# Binder design against a TfoX N-terminal domain

A phenylalanine in a glycine-rich loop is the landmark of this site on a TfoX N-terminal domain-containing protein from Rhodobacterales. All structures and binding effects described here were inferred by computation, not observed.

Target sequence: MPASPELIAHARDLFADIGEITVGGLFGGSALYVEGDVMFACIIAGTIYMKSDGTTQADFINAGSAPFTYPKANGETIVASLMSLPESASDDPDEARDWARLSYAPALKATEKKRIAKARKAAQKAAKS

Starting minibinder, 74 residues: MSEEQLKFFKALNETIEEHKKKTGKKALTAEELIEGLVERGFKESLEEMYKESSNGNAVYDFLMVISEDAAKQQ

Here is the predicted structure of the unmutated complex.
């Protein structure tokens, strides 16, 4: 089940100016892409999370963001590379788009790893055919 | 978080913990995560999500994020 249509529509409106946004389904959530395969954000359990890394996490923390977490037997698993969209950006598309632009570089780096892995698999399949 | 999401994340945690027990490392690939999810009953769900995605498998891309994050905690 993807995220609610209302929240997807809201996210599309917030980030509309950064390029064409496409959406992929998760288990009870949605992935948000630009340029076809650059996952710059996702929606999980009703919250928008922005792709981050060590170059951007301090900016998110300073703005009041928290990492995505999910439960485990003794506490929570923390996914620091997904930082919540700051609350101030929820009603401010200009700010939201700045966060999306900041998240593009970490997202592109992750996409480049995927592109390399995909090219390797294609070469292996071609060699076997 | 829905019951279905909780089952998914429980399976994900179990996969990571089993890998750590076997190898001594939290670092595992997205492919190893997928294998663990398949073993725990998610094969059909993963295949269905792949077929529905026009721009690739969003679950795979999410698992890449999980894989990278687990490696950084090592």
């Amino acid at each position: 089940m993807p995220a609610s249509p209302e929240l997807i529509a809201h996210a599309r409106d917030l980030f509309a100016d950064i390029g064409e946004i496409t959406v992929g389904g998760l288990f009870g959530g949605s992935a948000l892409y630009v340029e076809g395969d650059v996952m710059f954000a996702c929606i999980i359990a009703g919250t928008i999370y922005m792709k981050s890394d060590g170059t951007t996490q301090a900016d998110f923390i300073n703005a009041g963001s928290a990492p995505f977490t999910y439960p485990k037997a003794n506490g929570e698993t923390i996914v620091a590379s997904l930082m919540s969209l700051p609350e101030s950006a929820s009603d401010d598309p200009d700010e939201a788009r700045d966060w999306a632009r900041l998240s593009y570089a970490p997202a592109l780096k992750a996409t480049e790893k995927k592109r390399i892995a995909k090219a390797r698999k294609a070469a292996q399949k071609a060699a076997k055919s | 978080m829905s019951e279905e999401q909780l089952k998914f994340f429980k399976a994900l945690n179990e996969t990571i913990e089993e890998h750590k027990k076997k190898t001594g490392k939290k670092a595992l690939t997205a492919e190893e995560l997928i294998e663990g999810l398949v073993e725990r009953g998610f094969k059909e769900s993963l295949e269905e999500m792949y077929k529905e995605s026009s721009n690739g498998n969003a679950v795979y891309d999410f698992l890449m994020v999980i894989s990278e994050d687990a490696a950084k905690q090592q």

In the starting model, binder helices 1 and 3 surrounded that phenylalanine, target F27. Helix 1 also met target F68 and Y70, while helix 4 lay across the neighboring strands. Each step made substitutions in the baseline, the best binder up to that point.

## The rim and the strand face

Step 1 made V38K in helix 2, where the valine had no lasting target contact, and K72R in helix 4, where the lysine grazed target D53. The pair was expected to help and became the baseline. Binder K38 stayed out of the interface, but R72 rested against target D53 and hydrogen-bonded to S81. Arginine's broad guanidinium group may have suited this polar edge, although neither substitution was tested alone.

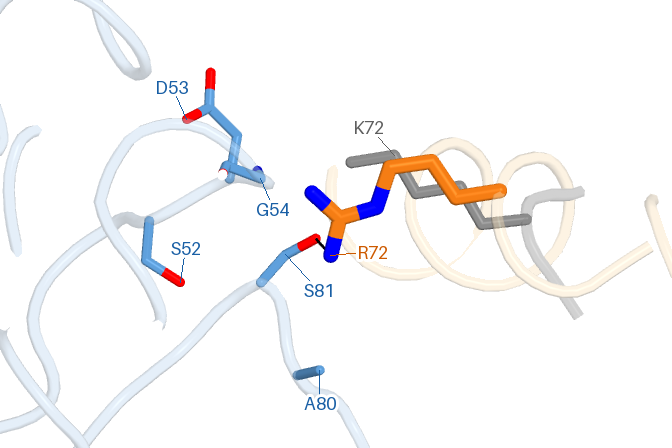
K72R near target D53 and S81, with the old side chain gray, the new one orange and target residues blue. In every panel, a dashed line is a polar contact in that particular model; the text goes by what most predictions agree on, which may be fewer bonds.

Step 2 combined S45Y, A58V and V65T. The serine had touched target F27, the alanine G24 and Y33, and the valine K51 and L82. This set was expected to hurt. The tyrosine bonded to the backbone of target F27, the valine added G25 and L26, and the threonine added S81. However, binder L46 and M49 lost target F27, suggesting that the extra bulk displaced existing packing.

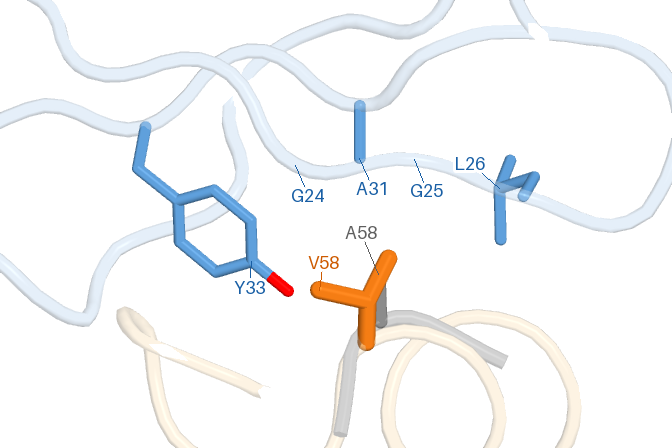
A58V beside target G24, G25, L26 and Y33.

Step 3 tried K51R, away from the interface, with D69N and R72K. The aspartate had hydrogen-bonded to target A80 and S81, and the arginine had met D53 and S81. Predicted binding was essentially unchanged, so the baseline stood. Binder N69 bonded to the backbone of target I78 instead, while K72 lost contact. A gain and a loss may have cancelled.

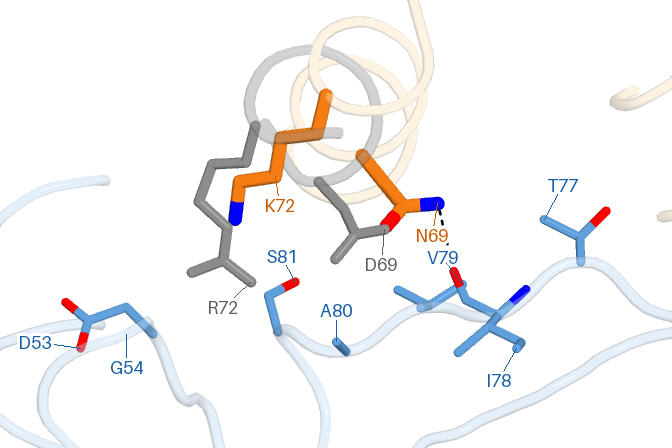
D69N and R72K near target D53, I78, A80 and S81.

In step 4, F42L replaced a ring lying against target F27, N57T a residue brushing Y33, and A58L the alanine over G24 and Y33. Together they were expected to hurt severely. Binder L58 reached more of the strand surface, but L42 and V59 both lost target F27. Crowding at position 58 and weaker cover of the target's ring were both plausible causes.

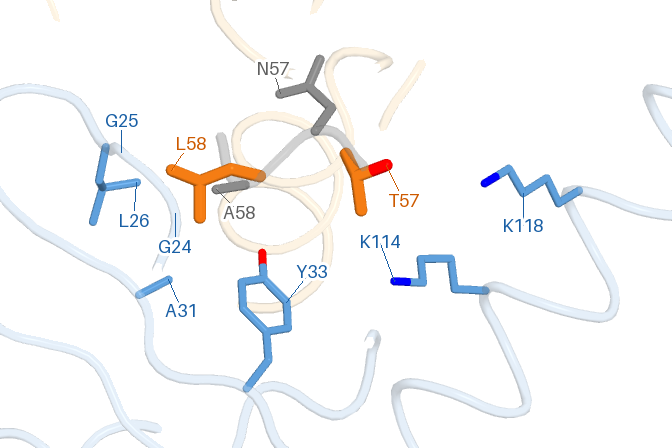
A58L and N57T with target G24, L26, A31 and Y33.

## The aromatic patch and helix 4

Step 5 introduced F8M, F9M and I66F, whose original residues had touched target F27, the F68/Y70 pair and V79, respectively. The trio was expected to hurt. Binder F66 gained target Y70 and M8 kept F27, but M9 lost F68. Flexible methionines probably matched the aromatic surface less well than flat rings.

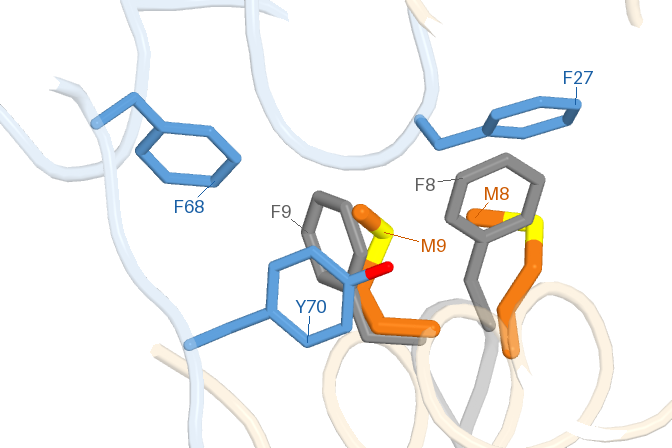
F9M and F8M facing target F27, F68 and Y70.

Step 6 brought together Y50K, N57Q and D69N. The tyrosine had been clear of the target, the asparagine had skimmed Y33, and the aspartate had bonded to A80 and S81. These substitutions were expected to help, and all entered the baseline. Binder Q57 lay against target Y33, bonded to it through a backbone hydrogen bond, and also bonded to the G36 backbone. Binder N69 again switched to target I78, while K50 made no steady contact. Glutamine's extra reach offered a likely explanation, though its share was not isolated.

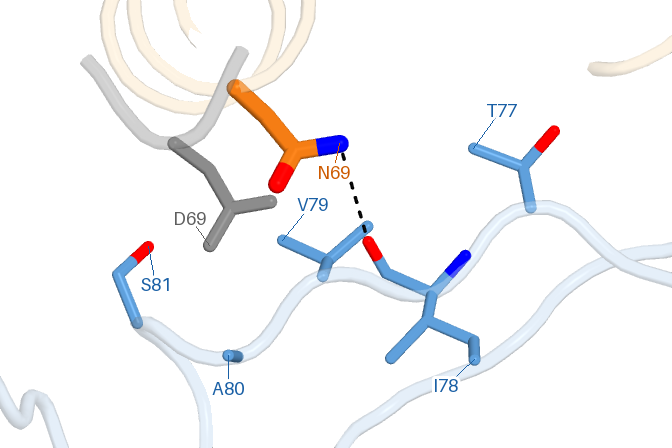
D69N along target I78, V79, A80 and S81.

Step 7 made F8S, Q57F and F62L, at positions that had engaged target F27, Y33/G36 and L26/I44, respectively. The combination was expected to hurt badly. The serine still touched target F27, but binder F57 lost contact and L62 kept only target L26. Lost hydrogen bonds and an underfilled hydrophobic patch probably both contributed.

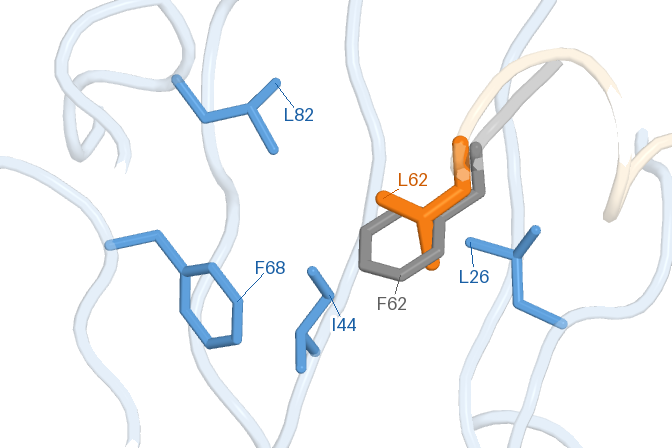
F62L near target L26 and I44.

## The glycine-rich loop and its flanks

Step 8 paired L46I, at a leucine touching target F27, with N55E, at an asparagine bonded to the G25 backbone. The model indicated that this would hurt. The isoleucine lost contact, and the glutamate merely leaned on target G25. Branching near the backbone may have shortened the isoleucine's reach, and glutamate lacked the amide's hydrogen-bond donor.

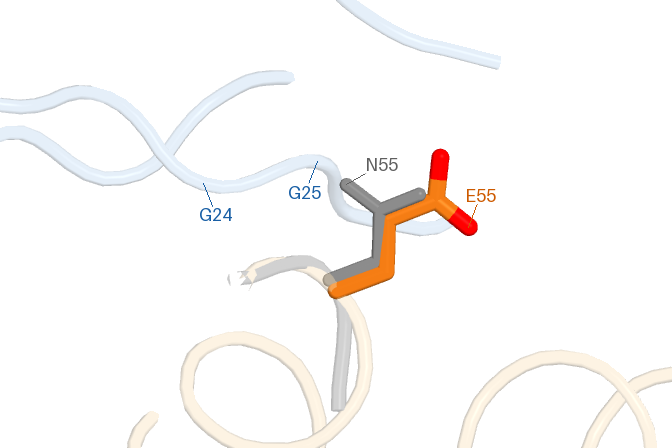
N55E next to target G24 and G25.

Step 9 returned to F8M and F9M, at the rings facing target F27 and F68/Y70, and added I66L, at a residue grazing Y70 and V79. Here the substitutions were expected to hurt greatly. Binder L66 settled against target V79, and M9 touched F27 and Y70 but again lost F68. Binder N55 also lost its bond to target G25, so the disturbance appeared to extend beyond helix 1.

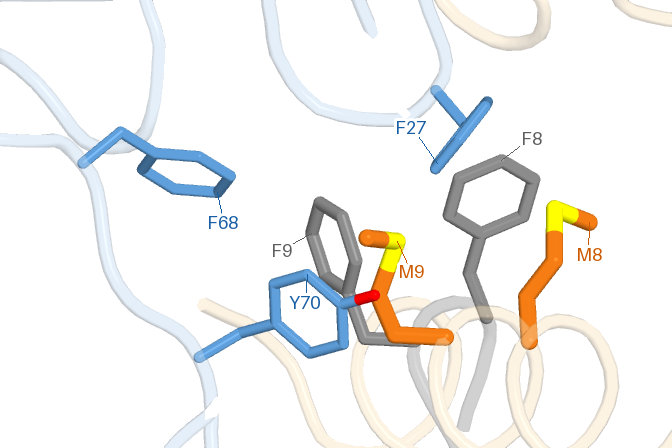
F9M and F8M with target F27, F68 and Y70.

Step 10 comprised F9Y, Q57N and D61M. The phenylalanine had met target F68 and Y70, and the glutamine Y33 and G36. The aspartate had hydrogen-bonded to target Y33 and formed a salt bridge with K114. The set was expected to hurt. The tyrosine preserved the ring's contacts, but the asparagine made only glancing ones. The methionine touched target M39, A110, T111 and K114, which apparently did not repay the lost polar bonds.

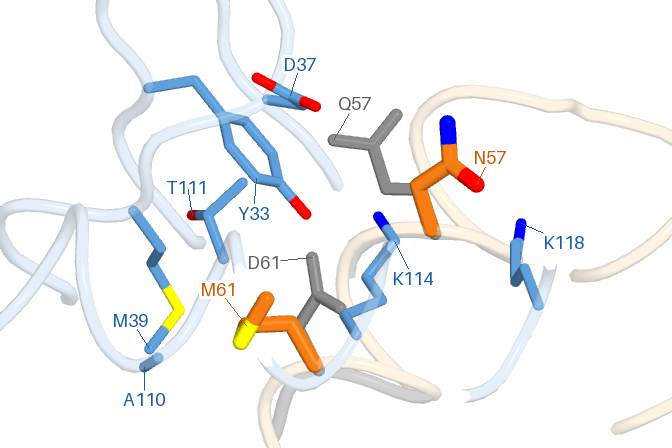
D61M and Q57N among target Y33, M39, A110 and K114.

Step 11 made A58M, where the alanine sat on target G24 and L26 and made a backbone bond to Y33, and E68W, where the glutamate paired with K113. This pair was expected to hurt considerably. The methionine kept target Y33 but left G24 and L26, suggesting that it did not fit the alanine's space. The tryptophan lay against target A110 and K113 without the salt bridge.

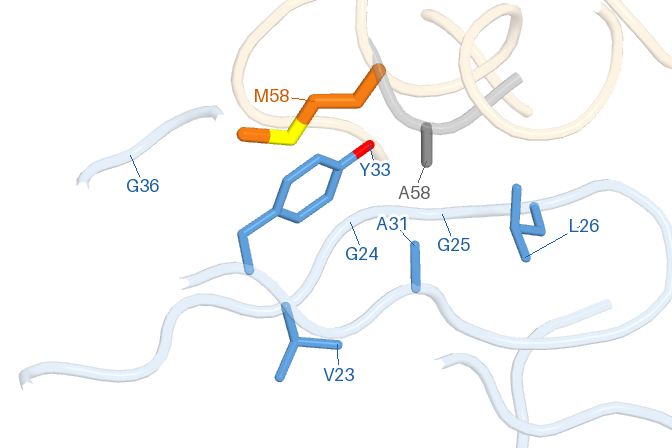
A58M near target G24, L26 and Y33.

Step 12 tried M1F, L46Y and N55H, replacing residues that had contacted target A45/F68, F27 and the G25 backbone, respectively. Overall, they were expected to hurt. Binder F1 added target Y70 and P71, and H55 kept the backbone bond while adding L26 and F27. Against that, binder Y46 lost contact, L6 left target P71 and N13 no longer rested on Y70. The new rings may have displaced useful packing.

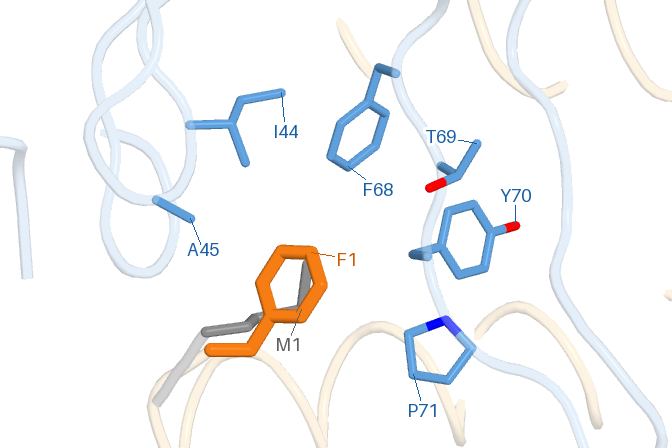
M1F beside target A45, F68, Y70 and P71.

Step 13 combined S45H, at the serine against target F27, with F62S, at the ring spanning L26 and I44. These too were expected to hurt. The histidine retained target F27, while the serine touched only L26. As with leucine at binder position 62, the smaller side chain probably left a hydrophobic gap.

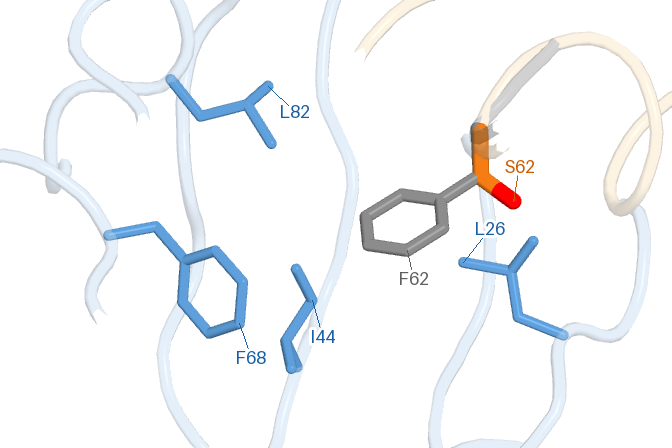
F62S near target L26 and I44.

Step 14 made F9S, A58S and E68Y. The original residues had met target F68/Y70, G24/L26/Y33 and K113, respectively. The calculation suggested they would hurt heavily. Binder S9 traded target F68 for P71, S58 bonded to the G25 backbone but lost L26, and Y68 only brushed K113. One new hydrogen bond seemed poor compensation for the lost packing and charge pairing.

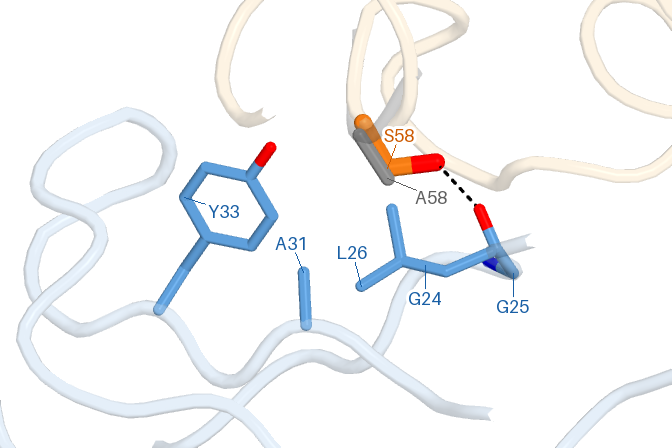
A58S with target G24, G25, L26 and Y33.

## Helix 1 and the periphery

Step 15 introduced F8W and F9Y, at the rings on target F27 and F68/Y70, plus Q57V, at the glutamine engaging Y33 and G36. The three were expected to hurt. Both new rings kept their partners, whereas the valine barely reached target Y33, and binder A58 lost its bond there. This pointed toward position 57, without clearing the aromatic substitutions.

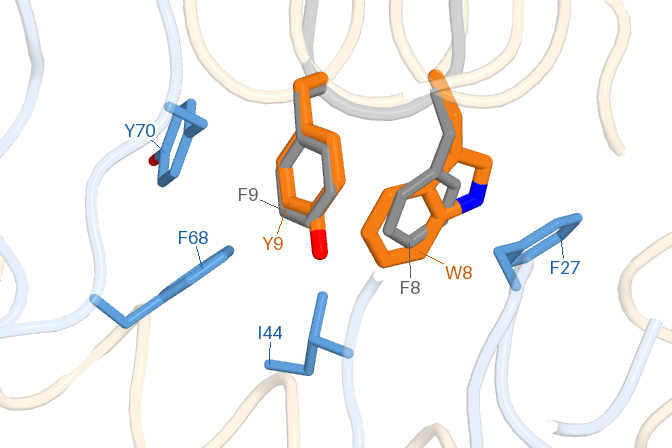
F9Y and F8W against target F27, F68 and Y70.

Step 16 made T29S in a binder loop and E39K in helix 2, neither original residue having a persistent target contact. They were expected to make little difference and were not kept. Both replacements also stayed outside the interface, which likely explained the tolerance.

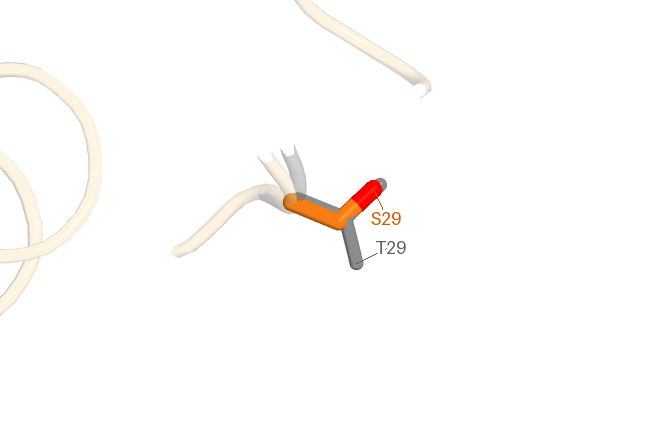
T29S, with no target residue near enough to be drawn.

Step 17 combined Q5Y, F62L and E68Q. The glutamine had bonded to the backbone of target F27 and G28, the phenylalanine had covered L26 and I44, and the glutamate had paired with K113. This combination was expected to hurt. The tyrosine moved to target I44 and F68, the leucine lost I44, and the new glutamine scarcely touched K113. Any of these departures could have been responsible.

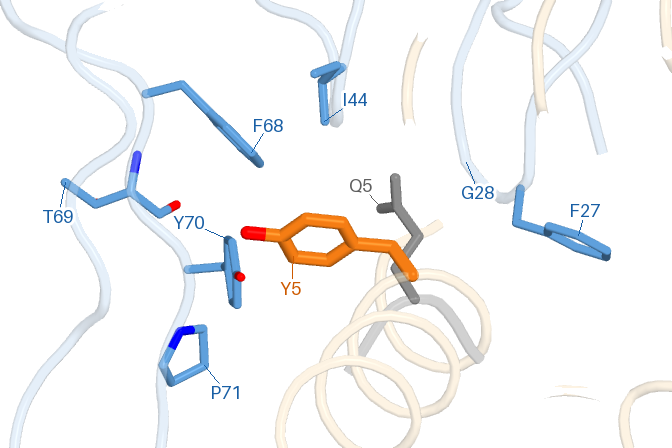
Q5Y among target F27, G28, I44 and F68.

Step 18 made E31W, M49E and N69Y, at residues that had engaged target K121, L26/F27 and I78/V79, respectively. They were expected to hurt sharply. The tyrosine kept its backbone bond to target I78, but the tryptophan replaced a salt bridge with simple packing on K121. The glutamate lost target L26 and put a charge beside F27, probably a costly setting for a carboxylate.

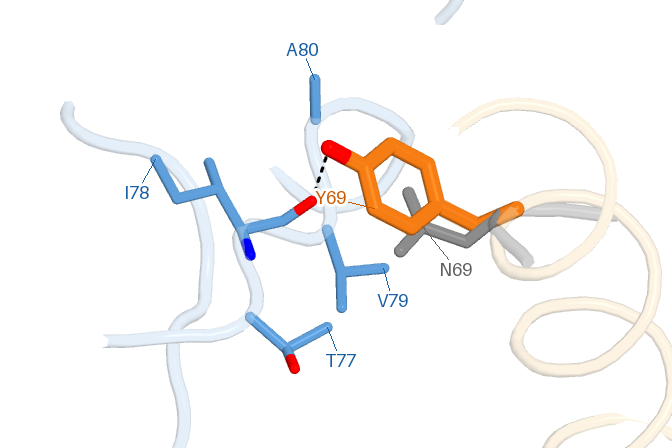
N69Y alongside target I78 and V79.

Step 19 tried F8M and F42L, both at rings touching target F27, with N69D, at the asparagine bonded to I78. The set was expected to hurt. The methionine kept target F27, the leucine again lost it, and the aspartate returned to A80 and S81. Thinner packing around the target's phenylalanine was a plausible cause, though the reversal at binder position 69 may also have mattered.

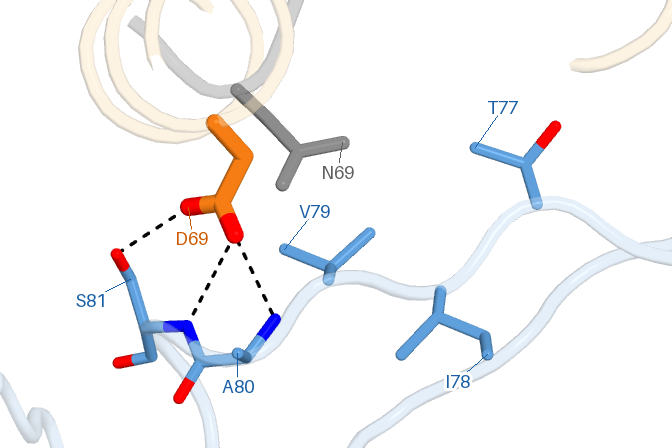
N69D with target I78, V79, A80 and S81.

## The whole interface

The best design was the baseline from step 6, carrying V38K, Y50K, N57Q, D69N and K72R. It was predicted to bind far better than the start, with a confidently modelled interface, although binder R72 no longer showed a steady contact.

Final sequence: MSEEQLKFFKALNETIEEHKKKTGKKALTAEELIEGLKERGFKESLEEMKKESSNGQAVYDFLMVISENAARQQ

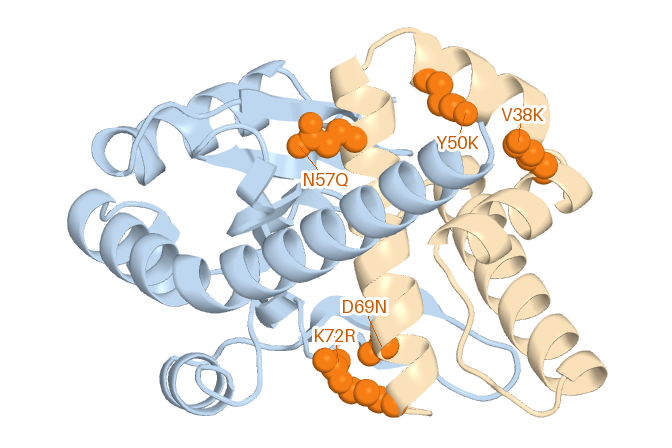
The final complex, with the target pale blue, the binder pale orange and side chains differing from the start shown as orange spheres.

Because substitutions came in groups, preferences at single positions remained inferences. The predictions favored hydrophobic cover for target F27 from binder F8, F42, L46 and M49. They also favored binder F9 against target F68 and Y70, and F62 spanning target L26 and I44. At binder position 58, every set that replaced the small alanine was expected to hurt.

Around this core, the models preferred amides: binder Q5 and N55 at the loop backbone, Q57 at target Y33 and G36, and, less certainly, N69 at target I78. Acidic binder residues E31, D61 and E68 matched target K121, K114 and K113, respectively. The predictions argued against shrinking the core rings, crowding position 58, placing charge beside target F27, or exchanging salt bridges and backbone hydrogen bonds for extra bulk.